The target is large ribosomal subunit protein uL29.

Target sequence: MTILHPSEIRDMTPAEREAELEELETELLNSKAVQAAGGAPEDPGRIKEIRRAIARIKTIQREEGDLE

Starting nanobody, numbered sequentially along its chain: QVQLQESGGGLVQSGGSLRLSCAASRNILSFISIGWYRQAPGNQRELVASIWNSGTTVYVDSVKGRFTISRDIAENTVYLQMNSLNPEDTAVYYCKGRDYAGHESHSYWGKGTQVTVSS

Predicted structure:
Amino acid sequence: MTILHPSEIRDMTPAEREAELEELETELLNSKAVQAAGGAPEDPGRIKEIRRAIARIKTIQREEGDLE
Amino acid sequence: QVQLQESGGGLVQSGGSLRLSCAASRNILSFISIGWYRQAPGNQRELVASIWNSGTTVYVDSVKGRFTISRDIAENTVYLQMNSLNPEDTAVYYCKGRDYAGHESHSYWGKGTQVTVSS
Repeated sequence: MTILHPSEIRDMTPAEREAELEELETELLNSKAVQAAGGAPEDPGRIKEIRRAIARIKTIQREEGDLE
Repeated sequence: QVQLQESGGGLVQSGGSLRLSCAASRNILSFISIGWYRQAPGNQRELVASIWNSGTTVYVDSVKGRFTISRDIAENTVYLQMNSLNPEDTAVYYCKGRDYAGHESHSYWGKGTQVTVSS
């Protein structure tokens, strides 16, 4: 099971992929900040799937030739 | 159950304006993004505008400068302000929410609201 399928990412525009990537990277960063502040840790399985999704988006950005 | 309810559609003359609303049954910040899509007869559903949890917005080129997506977090509502409408904007407009619940991506669709722009 994957949190974000390659076909969904390929259907996005370059701007959508960048927005999605920023959102997921922010979610990952916030999870680490909450944990460091003594909050409940994020589900490890979710964190792993978020990292997978980030990597997949970056790969597809390269394949599609996205520009910043 | 997650529910999205669109409203604000109708008939408007070319050059006119409409504001669509998408009321969510749960906190809109629980979605990674909420967006507006539209489908004209015989076409595939296409992105119009989307807003991410962070506040980042994306628009399809054909609506940039004319449409504005916004949200009222306290009211759990996302809006689409549509200005300078033309007949090519005629479509059923759908609200779509996306989240990553249960280690899977999920999409939730509203029932749609008709927008008709007369020449």

Nothing here is measured: every structure and every effect on binding is a computed prediction.

Is the Asn53→Phe, Tyr100→Thr mutant predicted to bind better than the starting design, the initial reference? The binder's Asn53, in CDR2, only grazes target Glu23. Its Tyr100, in CDR3, rests against target Ile3, Leu4 and Leu24 and hydrogen-bonds to Glu20 and, through its backbone, to Arg46.

No, it is predicted to be worse. No reliable bound arrangement emerges. Losing the tyrosine's contacts may be responsible, but the mutations cannot be judged separately.

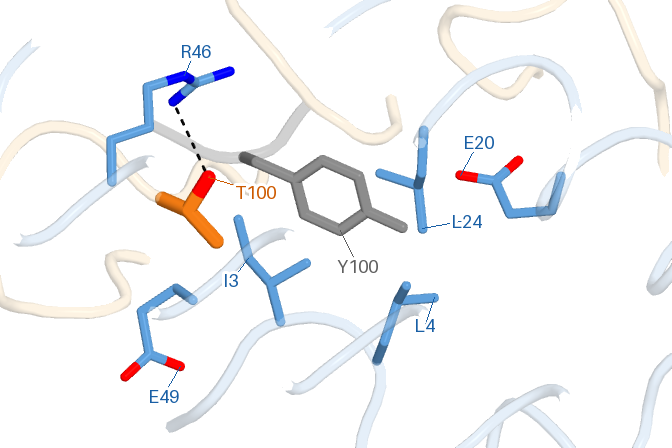
Tyr100→Thr near target Ile3, Leu4, Glu20, Leu24 and Arg46, with the old side chain gray, the new one orange and target residues blue. Each close-up shows one of several predicted models, with close polar atoms joined by dashes; a bond that most other predictions lack is treated as absent in the text.

Is His103→Asn with Glu104→Lys a gain, a loss or neutral for predicted binding? In the binder's CDR3, His103 lies against target Gly45 and Arg46 and hydrogen-bonds to Asp43 and the Arg46 backbone. Binder Glu104 contacts target Met1.

It is a predicted gain, and becomes the reference. Asn103 lies against target Arg46 and hydrogen-bonds to it, Lys104 only brushes the target's N-terminus, and binder Val58 loses contact with target Glu16. Replacing an acid with a base may suit this glutamate-rich site, though neither mutation can be credited alone.

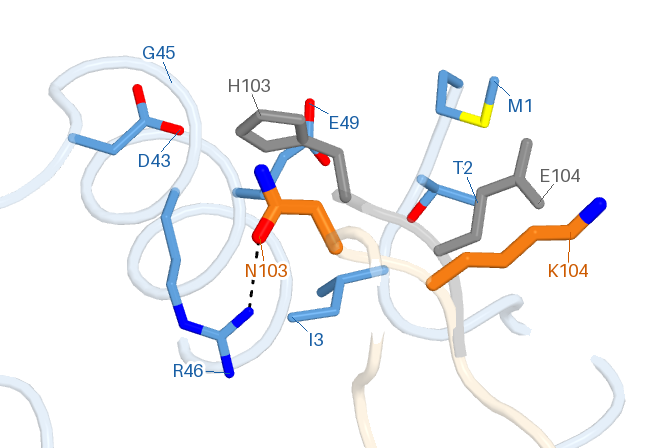
His103→Asn and Glu104→Lys beside target Met1, Thr2, Ile3, Asp43, Gly45 and Arg46.

Can I order Tyr100→Leu without expecting to lose binding? The tyrosine still touches target Ile3, Leu4 and Leu24 and bonds to Glu20 and Arg46.

No, predicted binding drops sharply, and the binder cannot be placed with confidence. Leucine is hydrophobic but has no side-chain donor for target Glu20, which suggests that this hydrogen bond matters.

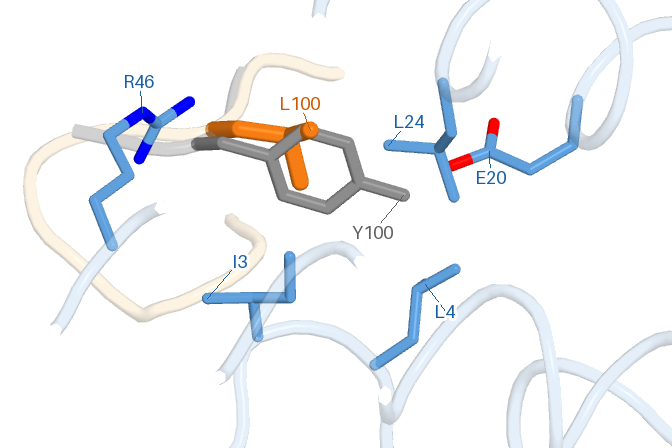
Tyr100→Leu among target Ile3, Leu4, Glu20, Leu24 and Arg46.

Is the Ile32→Thr, Tyr100→Gly mutant predicted to be the better binder? Ile32, in CDR1, leans on target Glu23, while Tyr100 links the target's Ile3, Leu4 and Leu24 patch with Glu20 and Arg46.

No, it is predicted to be far worse, with no dependable complex. Glycine removes the side chain and probably loosens the loop, while the threonine's share is unknown.

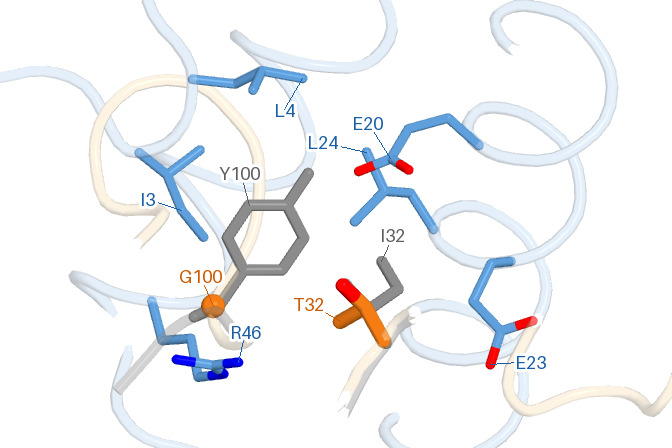
Tyr100→Gly and Ile32→Thr, laid onto the reference's pose, near target Ile3, Glu20, Glu23, Leu24 and Arg46.

How would you label Tyr100→Arg for predicted binding: gain, loss or neutral? It replaces the ring that meets target Ile3, Leu4 and Leu24 and bonds to Glu20.

The prediction is neutral, so the reference keeps tyrosine. Arg100 retains contact with target Ile3 and Leu24 and the backbone bond to Arg46, and forms salt bridges with Glu20 and Glu27. The nearby positive charge of target Arg46 may offset those bridges, and neighboring contacts are both gained and lost.

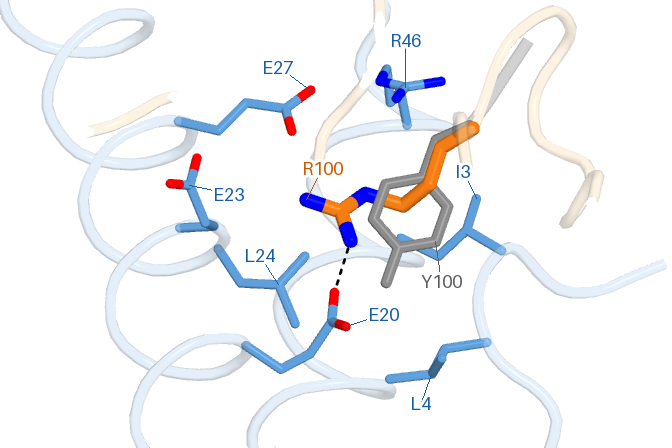
Tyr100→Arg among target Ile3, Glu20, Leu24, Glu27 and Arg46.

Can I make Ile32→Tyr and expect binding to hold? The isoleucine sits against target Glu23.

No, a large drop is predicted, and no convincing binding mode is found. An aromatic ring is probably too bulky this close to the target helix.

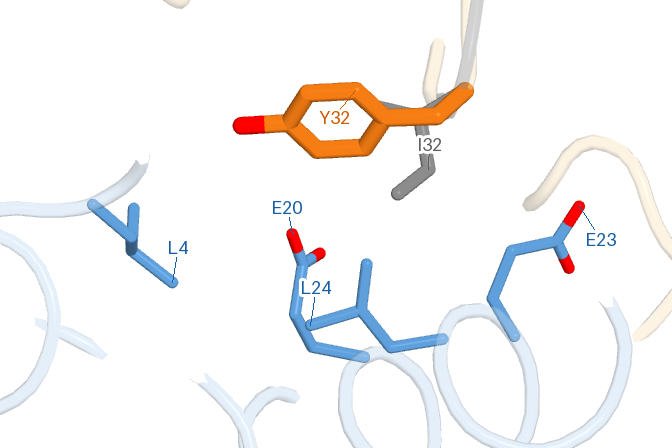
Ile32→Tyr, laid onto the reference's pose, near target Leu4, Glu20, Glu23 and Leu24.

Is Tyr100→His predicted to bind better than the reference? At stake are the tyrosine's contacts with target Ile3, Leu4 and Leu24 and its bonds to Glu20 and Arg46.

Yes, it is predicted to be better, and is carried forward. His100 keeps the bonds to target Glu20 and Arg46 and the contact with Ile3, but leaves Leu4 and Leu24. Binder Trp52 loses its hydrogen bond to target Glu20, and binder Ser105 its backbone pairing with target Ile3. These losses do not explain the gain, but they suggest that reaching Glu20 with a donor matters more than broad hydrophobic contact.

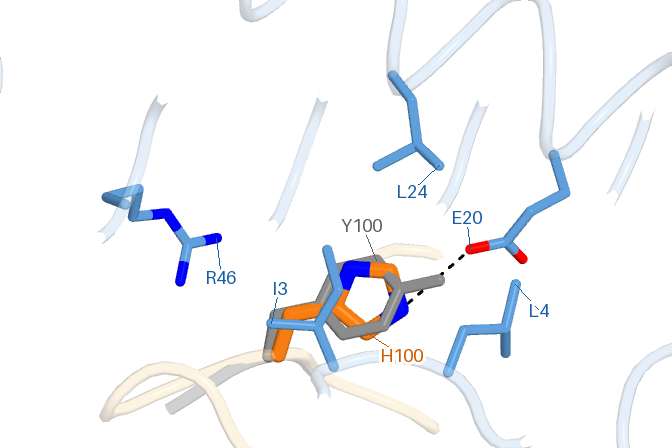
Tyr100→His beside target Ile3, Leu4, Glu20, Leu24 and Arg46.

Does Asn103→Tyr with Lys104→Val count as a predicted gain, a loss or neither? Asn103 touches and hydrogen-bonds to target Arg46, and the lysine skims target Thr2 and Ile3.

It is a large predicted loss. Yet Tyr103 rests on target Gly45, Arg46 and Glu49 and bonds to Asp43 and the backbones of Ile3 and Arg46, while the valine stays peripheral. The contacts do not account for the result, so a richer-looking interface is no guarantee of improvement.

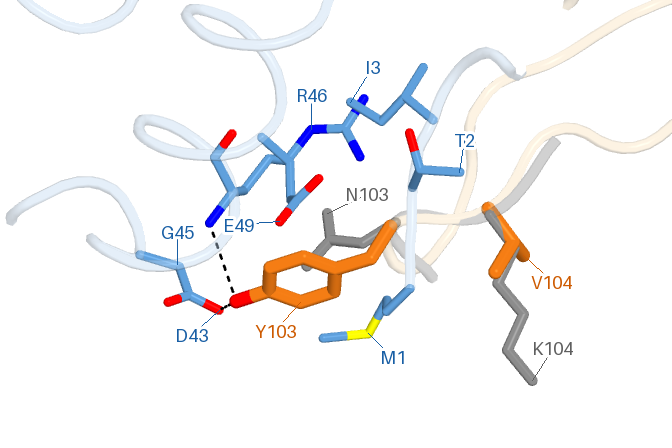
Asn103→Tyr and Lys104→Val near target Thr2, Ile3, Asp43, Gly45, Arg46 and Glu49.

Can I order Ile32→Val without worrying about predicted binding? The isoleucine's partner is still target Glu23.

Yes, binding is expected to improve, and Val32 joins the reference. It keeps the contact with target Glu23. The slightly smaller branched side chain may fit more comfortably, although the contacts show no difference.

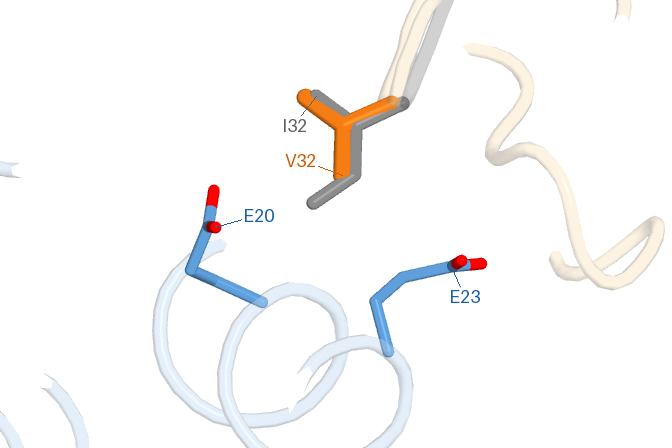
Ile32→Val next to target Glu20 and Glu23.

Is the Trp52→Asn, Arg98→Asn mutant predicted to be the stronger binder? Trp52, in CDR2, covers target Glu16, Ala19, Glu20 and Glu23. Arg98, in CDR3, forms a salt bridge with target Glu20.

No, it is predicted to be much weaker, and the binder docks differently. Asn52 bonds to target Thr26, while Asn98 touches and bonds to target Glu23. Removing the broad ring and the charge together probably unseats the binder from its original position.

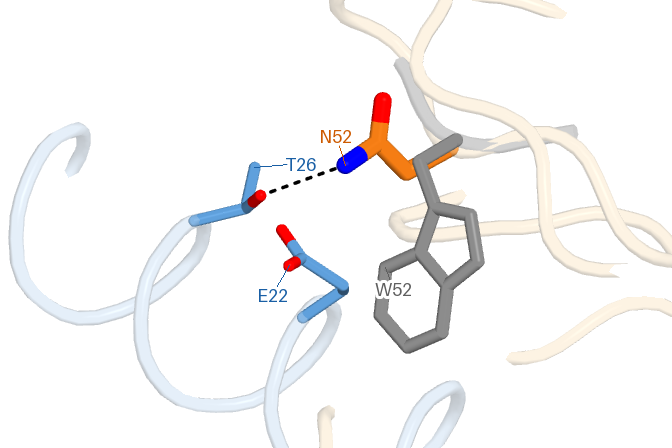
Trp52→Asn near target Glu22 and Thr26, with the old binder laid onto the new pose.

Is Ser105→Arg predicted to be a gain, a loss or neutral? This CDR3 serine pairs its backbone with that of target Thr2 and hydrogen-bonds to target Glu8.

A large loss is predicted, with no trustworthy placement of the binder. Although arginine complements the charge of Glu8, its bulk may prevent the backbones from approaching closely.

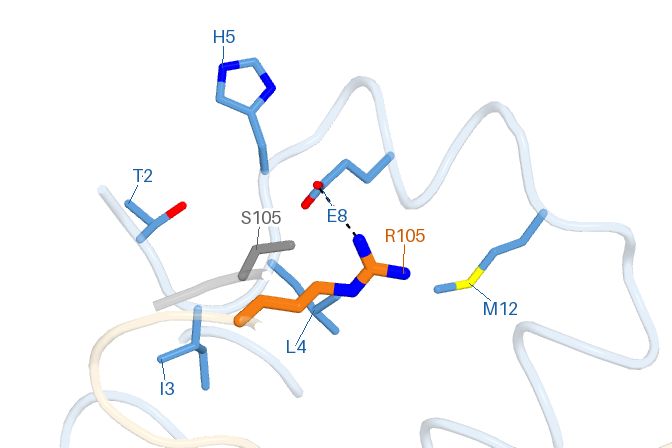
Ser105→Arg among target Thr2, Ile3, His5, Glu8 and Met12.

Can I swap in Arg98→Lys and expect to keep binding? The arginine forms a salt bridge with target Glu20.

No, binding is predicted to drop. Lys98 preserves the bridge, and binder His100 even gains contact with target Leu24. Charge alone seems insufficient, perhaps because arginine's flat guanidinium group offers the carboxylate better hydrogen-bond geometry.

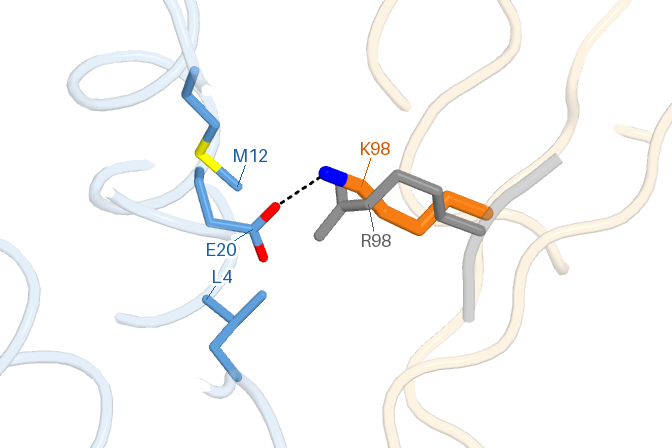
Arg98→Lys beside target Leu4, Met12 and Glu20.

Is Val32→Trp with Ser105→Gln predicted to improve on the reference? The valine touches target Glu23, and the serine bonds to target Thr2 and Glu8.

No, it is predicted to be far worse, and the complex is uncertain. Both mutations enlarge small residues, so crowding is plausible at either position, in line with Ile32→Tyr and Ser105→Arg.

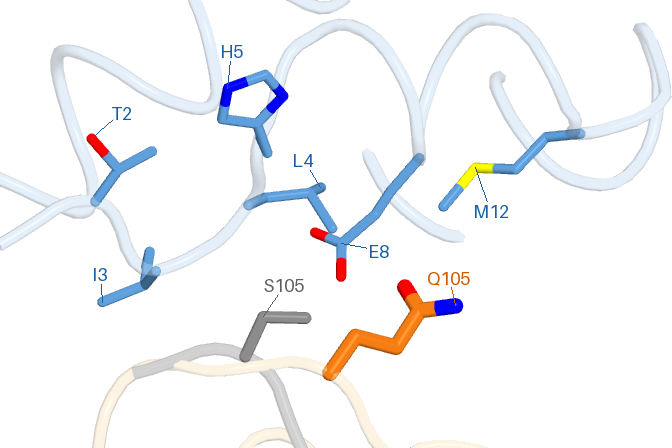
Ser105→Gln near target Thr2, Ile3, His5, Glu8 and Met12.

Which prediction fits Val32→Arg with Asn103→Tyr: gain, loss or neutral? The valine meets target Glu23, and the asparagine lies against target Arg46 and bonds to it.

It is a heavy predicted loss, without a reliable pose. Arginine may be too large for position 32 despite the neighboring acid, but Tyr103 also appears in an earlier losing mutant, so either could contribute.

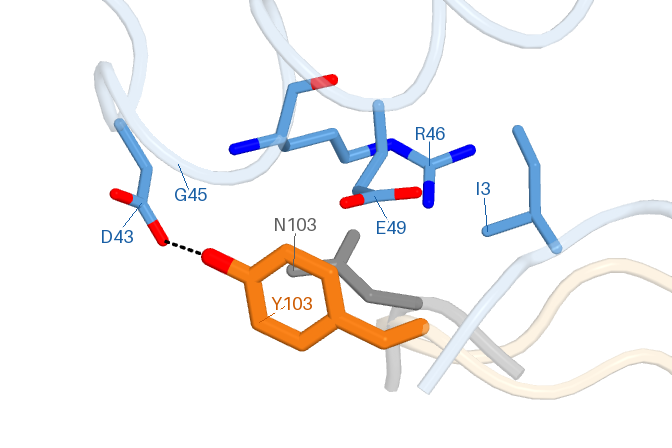
Asn103→Tyr beside target Ile3, Asp43, Gly45, Arg46 and Glu49.

Can I order Lys104→Val alone without risking predicted binding? In the current reference, the lysine rests against target Met1.

No, binding is expected to fall. Val104 only brushes target Thr2 and Ile3, so the missing Met1 contact or positive charge may matter. The drop is smaller than when Asn103→Tyr accompanies it, hinting that tyrosine adds a cost, although the references differ.

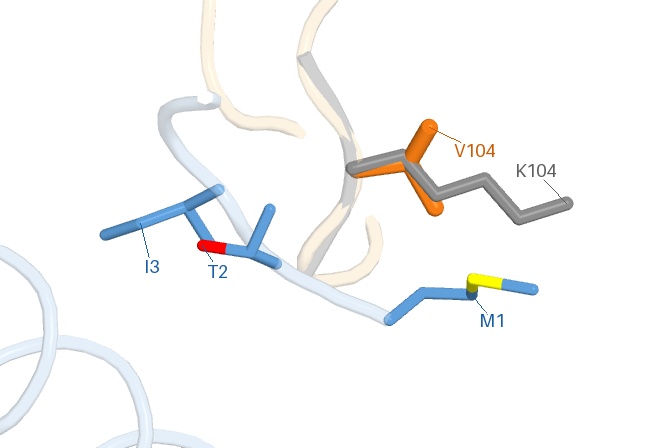
Lys104→Val next to target Met1, Thr2 and Ile3.

Is the Ser54→Leu, Thr56→Arg mutant predicted to be the better binder? In CDR2, Ser54 hydrogen-bonds to target Glu23 through both side chain and backbone, and Thr56 hydrogen-bonds to target Glu22.

Yes, it is predicted to be far better, and becomes the reference. Leu54 keeps the backbone bond and spreads over target Glu22, Glu23 and Thr26. Binder Arg56 lies on target Ala19 and forms a salt bridge with Glu22. Wider coverage of the helix and charge pairing probably help, though their shares are unresolved.

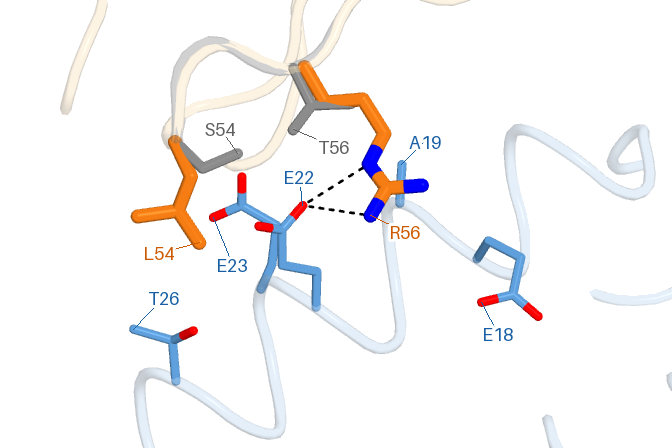
Ser54→Leu and Thr56→Arg along target Glu18, Ala19, Glu22, Glu23 and Thr26.

This mutant is the best overall and is predicted to bind far better than the start, with a confidently modelled interface. It carries Ile32→Val, Ser54→Leu, Thr56→Arg, Tyr100→His, His103→Asn and Glu104→Lys.

Final sequence: QVQLQESGGGLVQSGGSLRLSCAASRNILSFVSIGWYRQAPGNQRELVASIWNLGRTVYVDSVKGRFTISRDIAENTVYLQMNSLNPEDTAVYYCKGRDHAGNKSHSYWGKGTQVTVSS

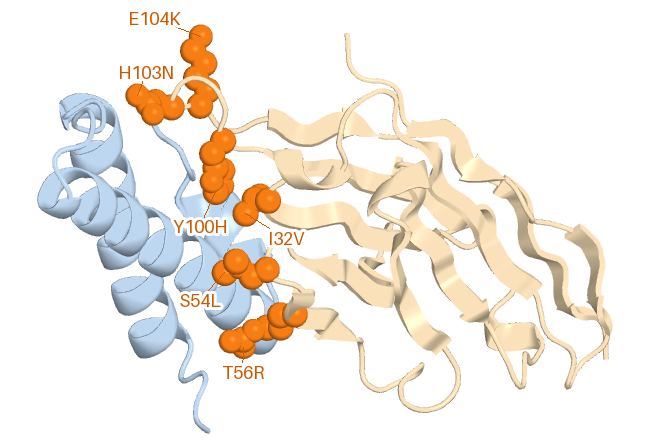
The whole final complex, with the target pale blue, the binder pale orange and side chains that differ from the start as orange spheres.

The predictions favor a binder that covers the target's acidic helix, from Ala15 to Thr26, with nonpolar surface and well-placed positive charge. Binder Trp52 and Leu54 supply that surface, supported by Leu47, Val58 and a compact valine at 32. Arginines at binder positions 56 and 98 pair with target Glu22 and Glu20, and lysine is a poorer substitute at 98. Binder position 100 appears to need a donor that reaches target Glu20, with histidine ahead of tyrosine and arginine.

Near the target's N-terminus and Arg46, the predictions favor binder Asn103 together with Lys104, and a small hydrogen-bonding serine at 105. They argue against bulk at 32 or 105, leucine at 100, valine at 104, and removing Trp52 and Arg98 together. Tyrosine at 103 is also suspect, though it is seen only in combination.